# A minibinder on the strands of stress response protein SCP2

The binder covers a patch of β-strands and adjoining loops on stress response protein SCP2 from Geodermatophilus. This surface offers backbone groups for strand pairing, hydrophobic side chains to pack against, and a scattering of charges.

Target sequence: MTTLVRGANAPLRTASSPAPAQVRVELAWRGSGAPAALVAVACDGRGRALSPAHQVTWTCPTPTASGERFELLVDLATTPDDVVSVAFALEVSGPSVRSLVGLTATVRTGSTGEPLVAYPVEDLPDAPSVLVTEVYRRSGEWKVRAVGQGVSQGRIEFFRSVGLSG

Starting binder, 81 residues: MALTETTPAGVALTLEFDEPDEGLAVELEVRVGGEIKSVRLSSDLSRAERRRRFRELIRSVPGVTSLADLSLRLRFERPRR

Backbone model:
């Protein structure tokens, strides 16, 4: 398993899983607090959403005391060629994503759960949203990028950056 | 479209997406106590049917207490030809 720092990337493969057909992308954090939403957007080679339908938002408006996670499965082997990346962002209804204590993105194989990459998002930005990570392909290979970039105007700004009206 | 249901433990879960006739399929998976249940919530289903399926899934597993018990599968549908 490869551990990333902000700005780094790694291929989504190991010797035992050289071309995983699917991966699990987990965004997990500790602590109780503000409701959170995951936003995932599928983008083309220009970094723009393929259509308004190429997005999903998942929210939990009543958080628990123990911490939360979002897990998304992406079927890499069946992804159409015009989908070049999937961006994963989090938004909190509280004042800042800094409430997401210990936020870590972990990518595993979908078949066995073998860990491929972890990105602990240290030094979280003081913003209502954070673009955490991107799963993308380049030269026929799927990779993951550690982004960790704050989105100071929240989900609206993120949607605008990928060509959606939000 | 927004789908909201309250789990047996009193947790409100909301899933929002915008799905035209093609593009992105969504499957919701619940994994609790070694049990795995899933439901397809794709755009070929009516809004009422997607809401009914979401409710049935969330209420069918009494151990569901938070988002940690759920996974969402993103599947990209090829255009119909």
């Amino acid at each position: 398993m490869t551990t990333l720092v902000r700005g780094a990337n790694a291929p989504l493969r190991t010797a035992s899983s050289p071309a995983p057909a699917q991966v699990r992308v987990e965004l997990a954090w500790r602590g109780s607090g503000a409701p959170a939403a995951l936003v995932a957007v599928a983008c083309d080679g220009r970094g723009r959403a393929l259509s308004p339908a190429h997005q999903v938002t998942w929210t939990c408006p009543t958080p628990t005391a123990s911490g939360e996670r979002f897990e998304l499965l992406v079927d890499l082997a069946t992804t159409p060629d015009d989908v070049v990346s999937v961006a994963f962002a989090l938004e909190v209804s509280g004042p800042s994503v800094r409430s997401l204590v210990g936020l870590t993105a972990t990518v595993r194989t979908g078949s066995t759960g073998e860990p491929l990459v972890a990105y602990p998002v240290e030094d979280l930005p003081d913003a209502p949203s954070v673009l955490v990570t991107e799963v993308y392909r380049r030269s026929g290979e799927w990779k993951v990028r550690a982004v960790g970039q704050g989105v100071s105007q929240g989900r609206i700004e993120f949607f605008r950056s990928v060509g959606l009206s939000g | 479209m927004a789908l909201t249901e309250t789990t047996p433990a009193g947790v409100a879960l909301t899933l929002e997406f915008d799905e035209p006739d093609e593009g992105l399929a969504v499957e919701l998976e619940v994994r609790v106590g070694g049990e795995i249940k899933s439901v397809r919530l794709s755009s070929d289903l009516s809004r009422a049917e997607r809401r009914r399926r979401f409710r049935e899934l969330i209420r069918s597993v009494p151990g569901v207490t938070s988002l940690a018990d759920l996974s969402l599968r993103l599947r990209f549908e090829r255009p119909r030809r």

Binder strand 2 pairs with target T57 and T59, while binder strand 5 pairs with target E71 and L73. Binder leucines rest on target V56 and W58.

All structures here, and all verdicts on whether binding rises, falls or holds, are computed rather than measured. Each design is compared with the parent, the best design up to that point.

## 1. Position 67

Swapping L to N at position 67 is expected to enhance affinity. In this binder loop, leucine packs against target W58, C60, E68 and F70. Asparagine gives up F70 but keeps the others, and hydrogen-bonds to target E68 and the backbone of target R69. A small amide probably suits this spot because it can both pack and satisfy polar groups. This design becomes the parent.

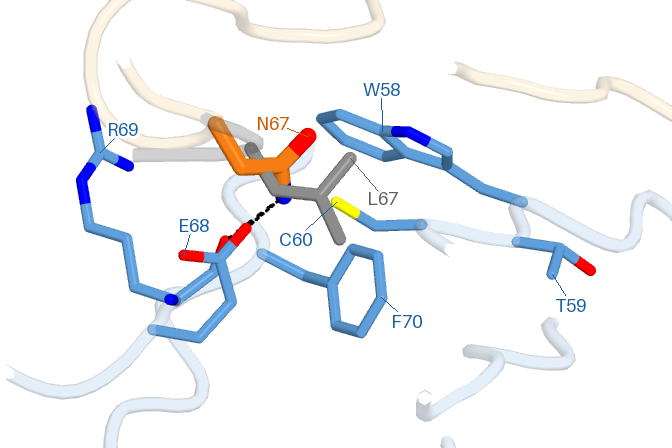
L to N at position 67 near target W58, C60, E68 and R69, with the old side chain gray, the new one orange and target residues blue. In every panel, a dashed line is a polar contact in that particular model; the discussion ignores those that don't recur across predictions.

## 2. Positions 13 and 22

With L to A at position 13 and E to K at position 22, predicted binding is reduced. On strand 2, A13 packs against target W58, which leucine only grazed, while loop residue 22 stays marginal. Elsewhere, binder L24 loses its backbone bond to target A53, and binder N67 leaves target W58. Either swap could be responsible, and neither is kept.

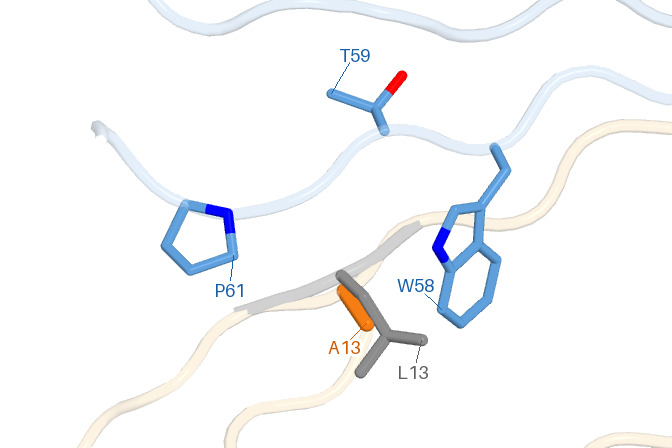
L to A at position 13, with target W58, T59 and P61.

## 3. Position 2

Changing A to R at position 2 is expected to reduce affinity. Neither side chain on strand 1 holds a contact with the target. The salt bridge from binder E16 to target R155 disappears, but the contacts do not explain why. The parent stays.

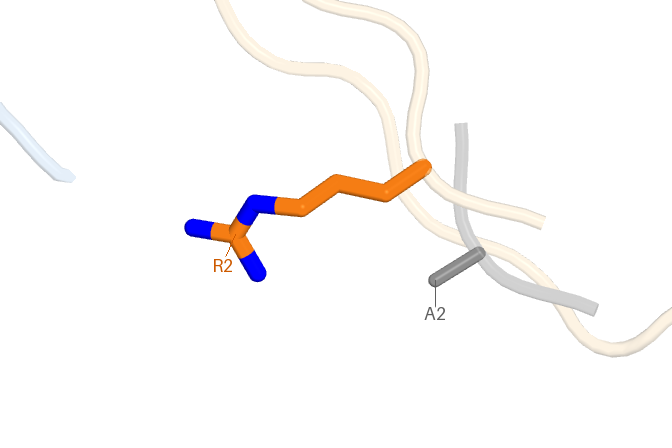
A to R at position 2, with no target residue close enough to draw.

## 4. Positions 12 and 16

This design combines A to F at position 12 with E to N at position 16, and predicted binding is sharply reduced. The model finds no reliable placement for the binder. In the parent, A12 sits against target P61 and E16 forms the salt bridge with target R155. Phenylalanine may crowd the proline, and asparagine has no charge to offer. Both are dropped.

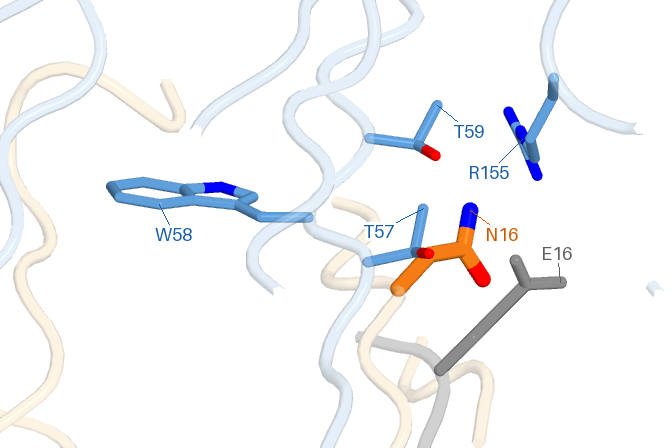
E to N at position 16, laid onto the parent's pose beside target T57 and R155.

## 5. Position 12

Predicted binding is reduced by A to H at position 12. Alanine packs against target P61, whereas histidine only brushes it. The bridge to target R155 and binder N67's bond to target R69 also go. Since phenylalanine appeared in a losing design too, this site probably prefers a small side chain. Alanine stays.

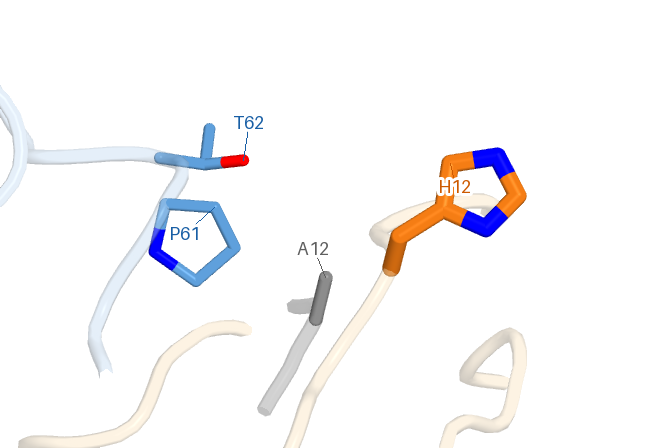
A to H at position 12, next to target P61 and T62.

## 6. Positions 16 and 71

Together, E to D at position 16 and S to Q at position 71 are expected to reduce affinity greatly. D16 keeps the backbone pairing with target T57 but loses the bridge to target R155, plausibly because aspartate is shorter. On strand 5, Q71 bonds to and packs against target E71 as serine did. Binder N67 also loses its bond to target R69. The swaps cannot be judged separately, and the parent stands.

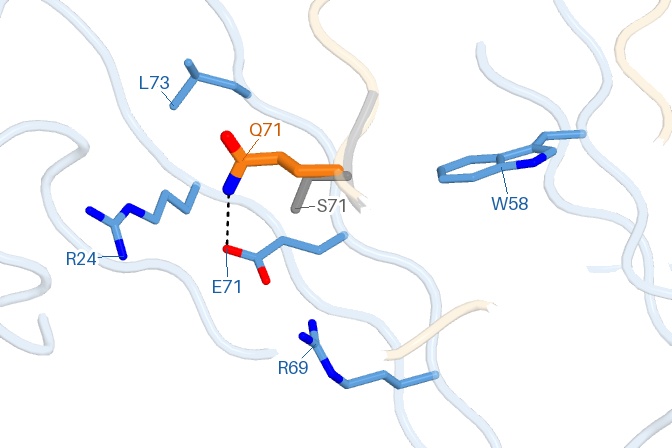
S to Q at position 71, with target R69, E71 and L73.

## 7. Positions 14 and 15

T to I at position 14 comes with L to M at position 15, and predicted binding is reduced. I14 packs against target P61 but loses threonine's backbone pairing with target T59. M15 only skims target W58, where leucine packed. Strand 2 appears to sit less snugly, and neither swap is kept.

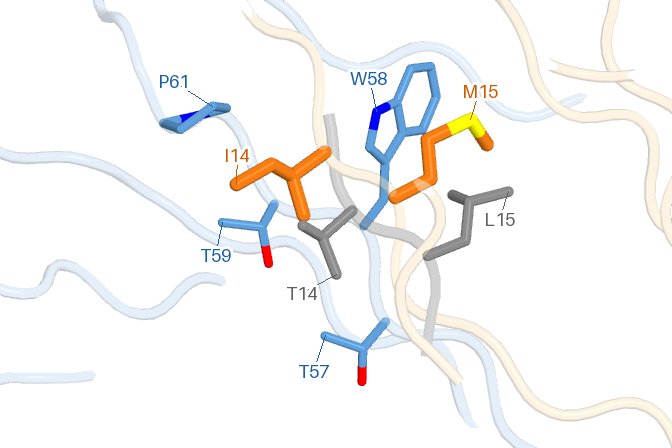
T to I at position 14 and L to M at position 15, along target T57, W58, T59 and P61.

## 8. Positions 16, 23, 67 and 71

The swaps are E to D at position 16, G to D at position 23, N to A at position 67 and S to Q at position 71. Predicted binding falls steeply. D23 gains packing on target H54 and Q71 on target L73, but D16 again lacks the bridge to target R155. A67 touches target C60 and F70, losing W58 and asparagine's hydrogen bonds. The new packing seemingly cannot cover these losses, and the set is discarded.

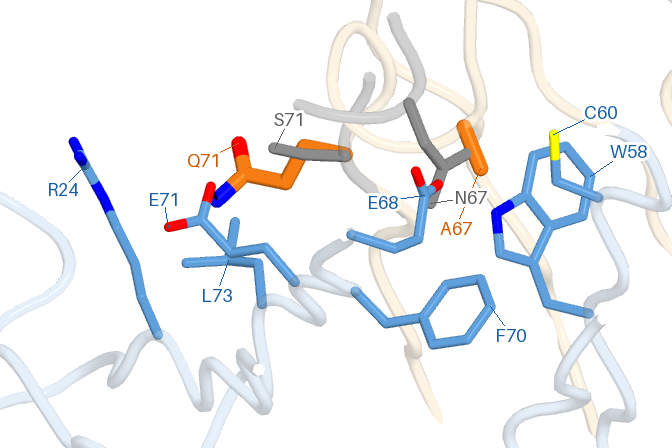
N to A at position 67 and S to Q at position 71, near target W58, C60, F70 and E71.

## 9. Positions 29 and 67

Pairing E to V at position 29 with N to P at position 67 is expected to reduce affinity. On strand 3, valine loses glutamate's faint contact with target R24 and L73. Proline, which cannot donate a hydrogen bond, retains only target C60. The loop is the likelier cause, though it is not tested alone. The parent is retained.

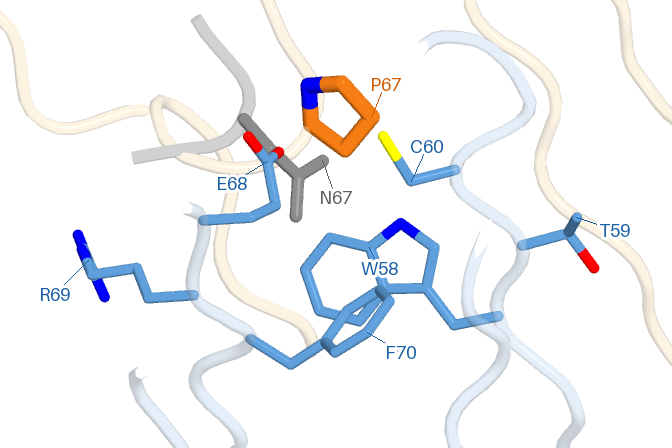
N to P at position 67, with target W58, C60, E68 and R69.

## 10. Positions 68, 70, 73 and 75

This design carries A to L at position 68, L to K at position 70, R to H at position 73 and R to S at position 75. Predicted binding is greatly reduced, with no dependable model of the complex. In the parent, A68 contacts target R69, L70 packs against target W58, and the arginines face target D75. Putting a charge in place of a packing leucine while removing partners for the aspartate could both be costly. None of the swaps is kept.

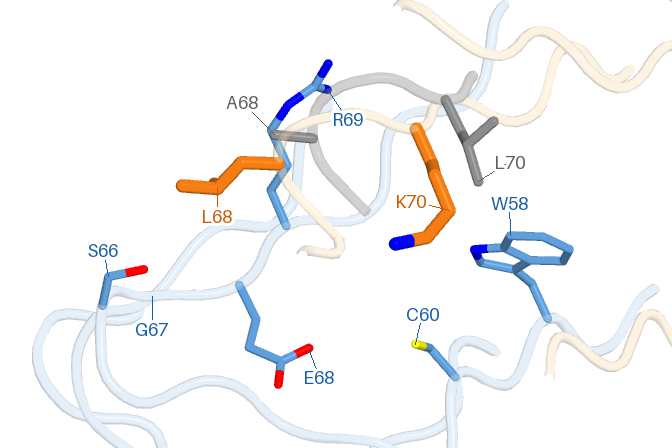
A to L at position 68 and L to K at position 70, near target W58, E68 and R69.

## 11. Positions 17, 29, 72 and 74

F to N at position 17, E to H at position 29, L to M at position 72 and L to F at position 74 are expected to reduce affinity severely. The binder's position becomes uncertain. Parent residues F17, L72 and L74 pack against target V56, W58 and L72, respectively, while E29 is peripheral. Reshaping so much hydrophobic surface may spoil the fit, so the parent stays.

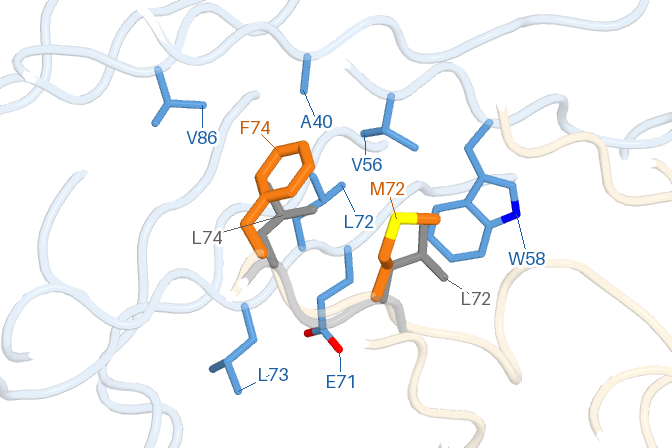
L to M at position 72 and L to F at position 74, with target V56, W58, L72 and L73.

## 12. Positions 29 and 47

With E to I at position 29 and R to D at position 47, predicted binding is improved. I29 still grazes target L73 but no longer target R24, and position 47, in the helix, has no lasting target contact. Binder L72 gains packing against target L72, while binder R73 loses its bond to target Q22. These shifts do not clearly explain the gain. Both swaps pass into the new parent.

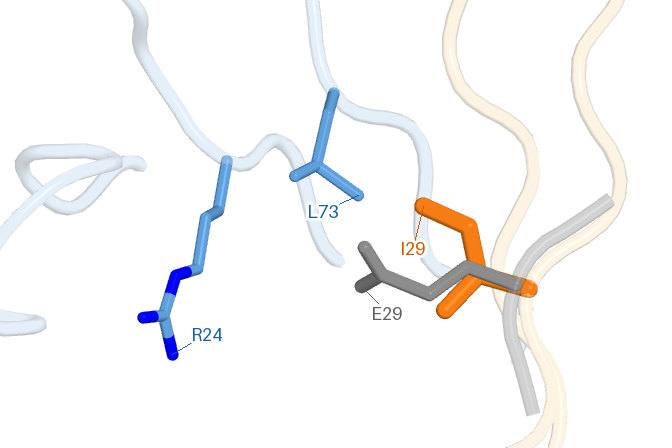
E to I at position 29, near target R24 and L73.

## 13. Positions 15, 20, 73 and 74

Here the swaps are L to I at position 15, P to D at position 20, R to L at position 73 and L to M at position 74. Predicted binding drops heavily, and no trustworthy pose emerges. Parent residues L15 and L74 pack against target W58 and L72, while P20 makes no stable contact. Leucine cannot replace binder R73's salt bridge with target D75, which may contribute. All are dropped.

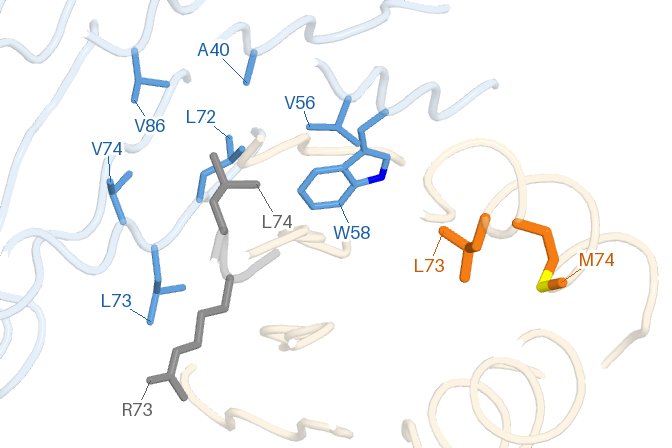
R to L at position 73 and L to M at position 74, laid onto the parent's pose near target V56, L72 and L73.

## 14. Positions 2, 25, 48 and 57

Combining A to R at position 2, A to D at position 25, A to E at position 48 and L to F at position 57 is expected to enhance affinity. None of these strand and helix positions steadily touches the target, before or after. However, binder L74 gains packing on target V56 and backbone pairing with target D75. Binder G23 bonds to target H54, while binder L24 loses contacts with target A53, H54 and Q55.

The effect may run through the binder's own fold. R2 fared worse alone in an earlier parent, so its share is unclear. This design is the new parent.

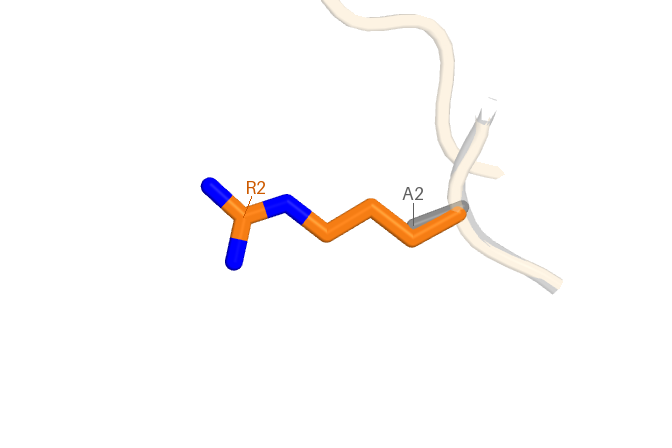
A to R at position 2, with no target residue within drawing range.

## 15. Position 77

Predicted binding is essentially unchanged by E to Y at position 77. Both loop residues bond to target H54 through their backbone, which probably explains the tolerance. Binder P79 loses its packing on target L50, and the parent keeps glutamate.

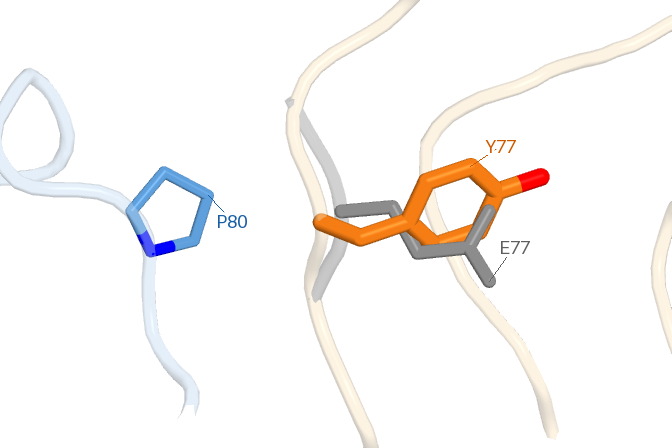
E to Y at position 77, near target P80.

## 16. Position 74

Swapping L to I at position 74 leaves predicted binding about level. Backbone pairing with target L73 and D75 survives. Packing moves from target V56 and L72 to target V74, while binder L72 picks up target V56, perhaps compensating. Leucine stays.

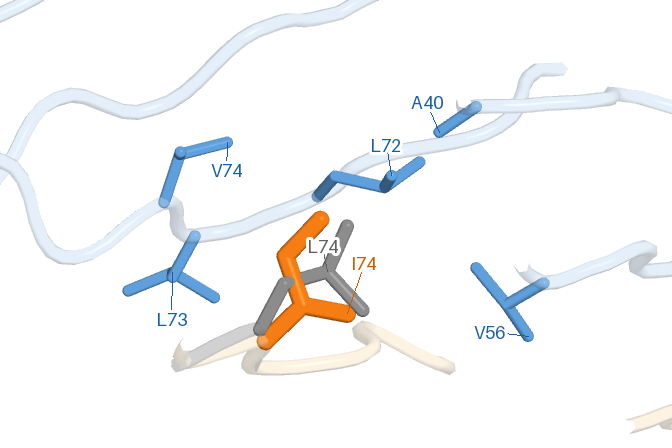
L to I at position 74, with target V56, L72 and V74.

## 17. Positions 67 and 72

With N to L at position 67 and L to V at position 72, predicted binding is greatly reduced. L67 packs against target W58 and C60 but loses the bonds to target E68 and R69. V72 keeps its strand pairing and its contact with target W58, and adds target L72. The result agrees with the earlier preference for N67, though valine may share the cost. Neither swap is kept.

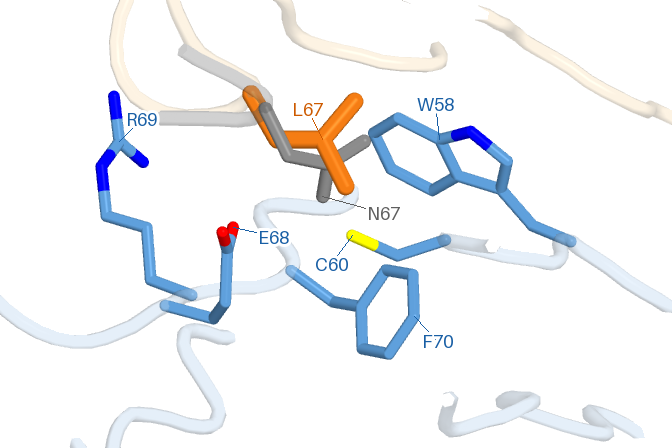
N to L at position 67, with target W58, C60, E68 and R69.

## What this target wants

The best overall is design 14, with a confidently modelled interface and predicted binding far above the start. It carries R2, D25, I29, D47, E48, F57 and N67.

Final binder: MRLTETTPAGVALTLEFDEPDEGLDVELIVRVGGEIKSVRLSSDLSDEERRRRFREFIRSVPGVTSNADLSLRLRFERPRR

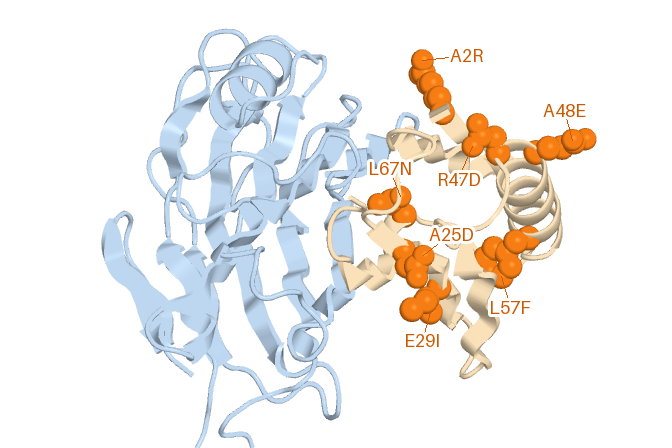
The final complex, with the target pale blue, the binder pale orange and side chains that differ from the start as orange spheres.

The predictions favor keeping both strands paired: binder T14 and E16 with target T59 and T57, and binder L72 and L74 with target E71, L73 and D75. Hydrophobic binder residues L15, F17, L24, L70, L72 and L74 cover target V56 and W58, while binder F76 packs against target A42, H54 and V86. Isoleucine is tolerated at position 74, as is tyrosine at 77.

The clearest single-swap preferences are asparagine at binder position 67, bonding to target E68 and R69, and a small alanine at 12 against target P61. Combined swaps more tentatively favor glutamate at 16 to reach target R155, and arginine at 73 for target D75.

The predictions argue against bulk at position 12, nonpolar residues at 67, and replacing several packing residues at once. Positions away from the interface can also shift predicted binding either way, so their effects need checking in each new parent.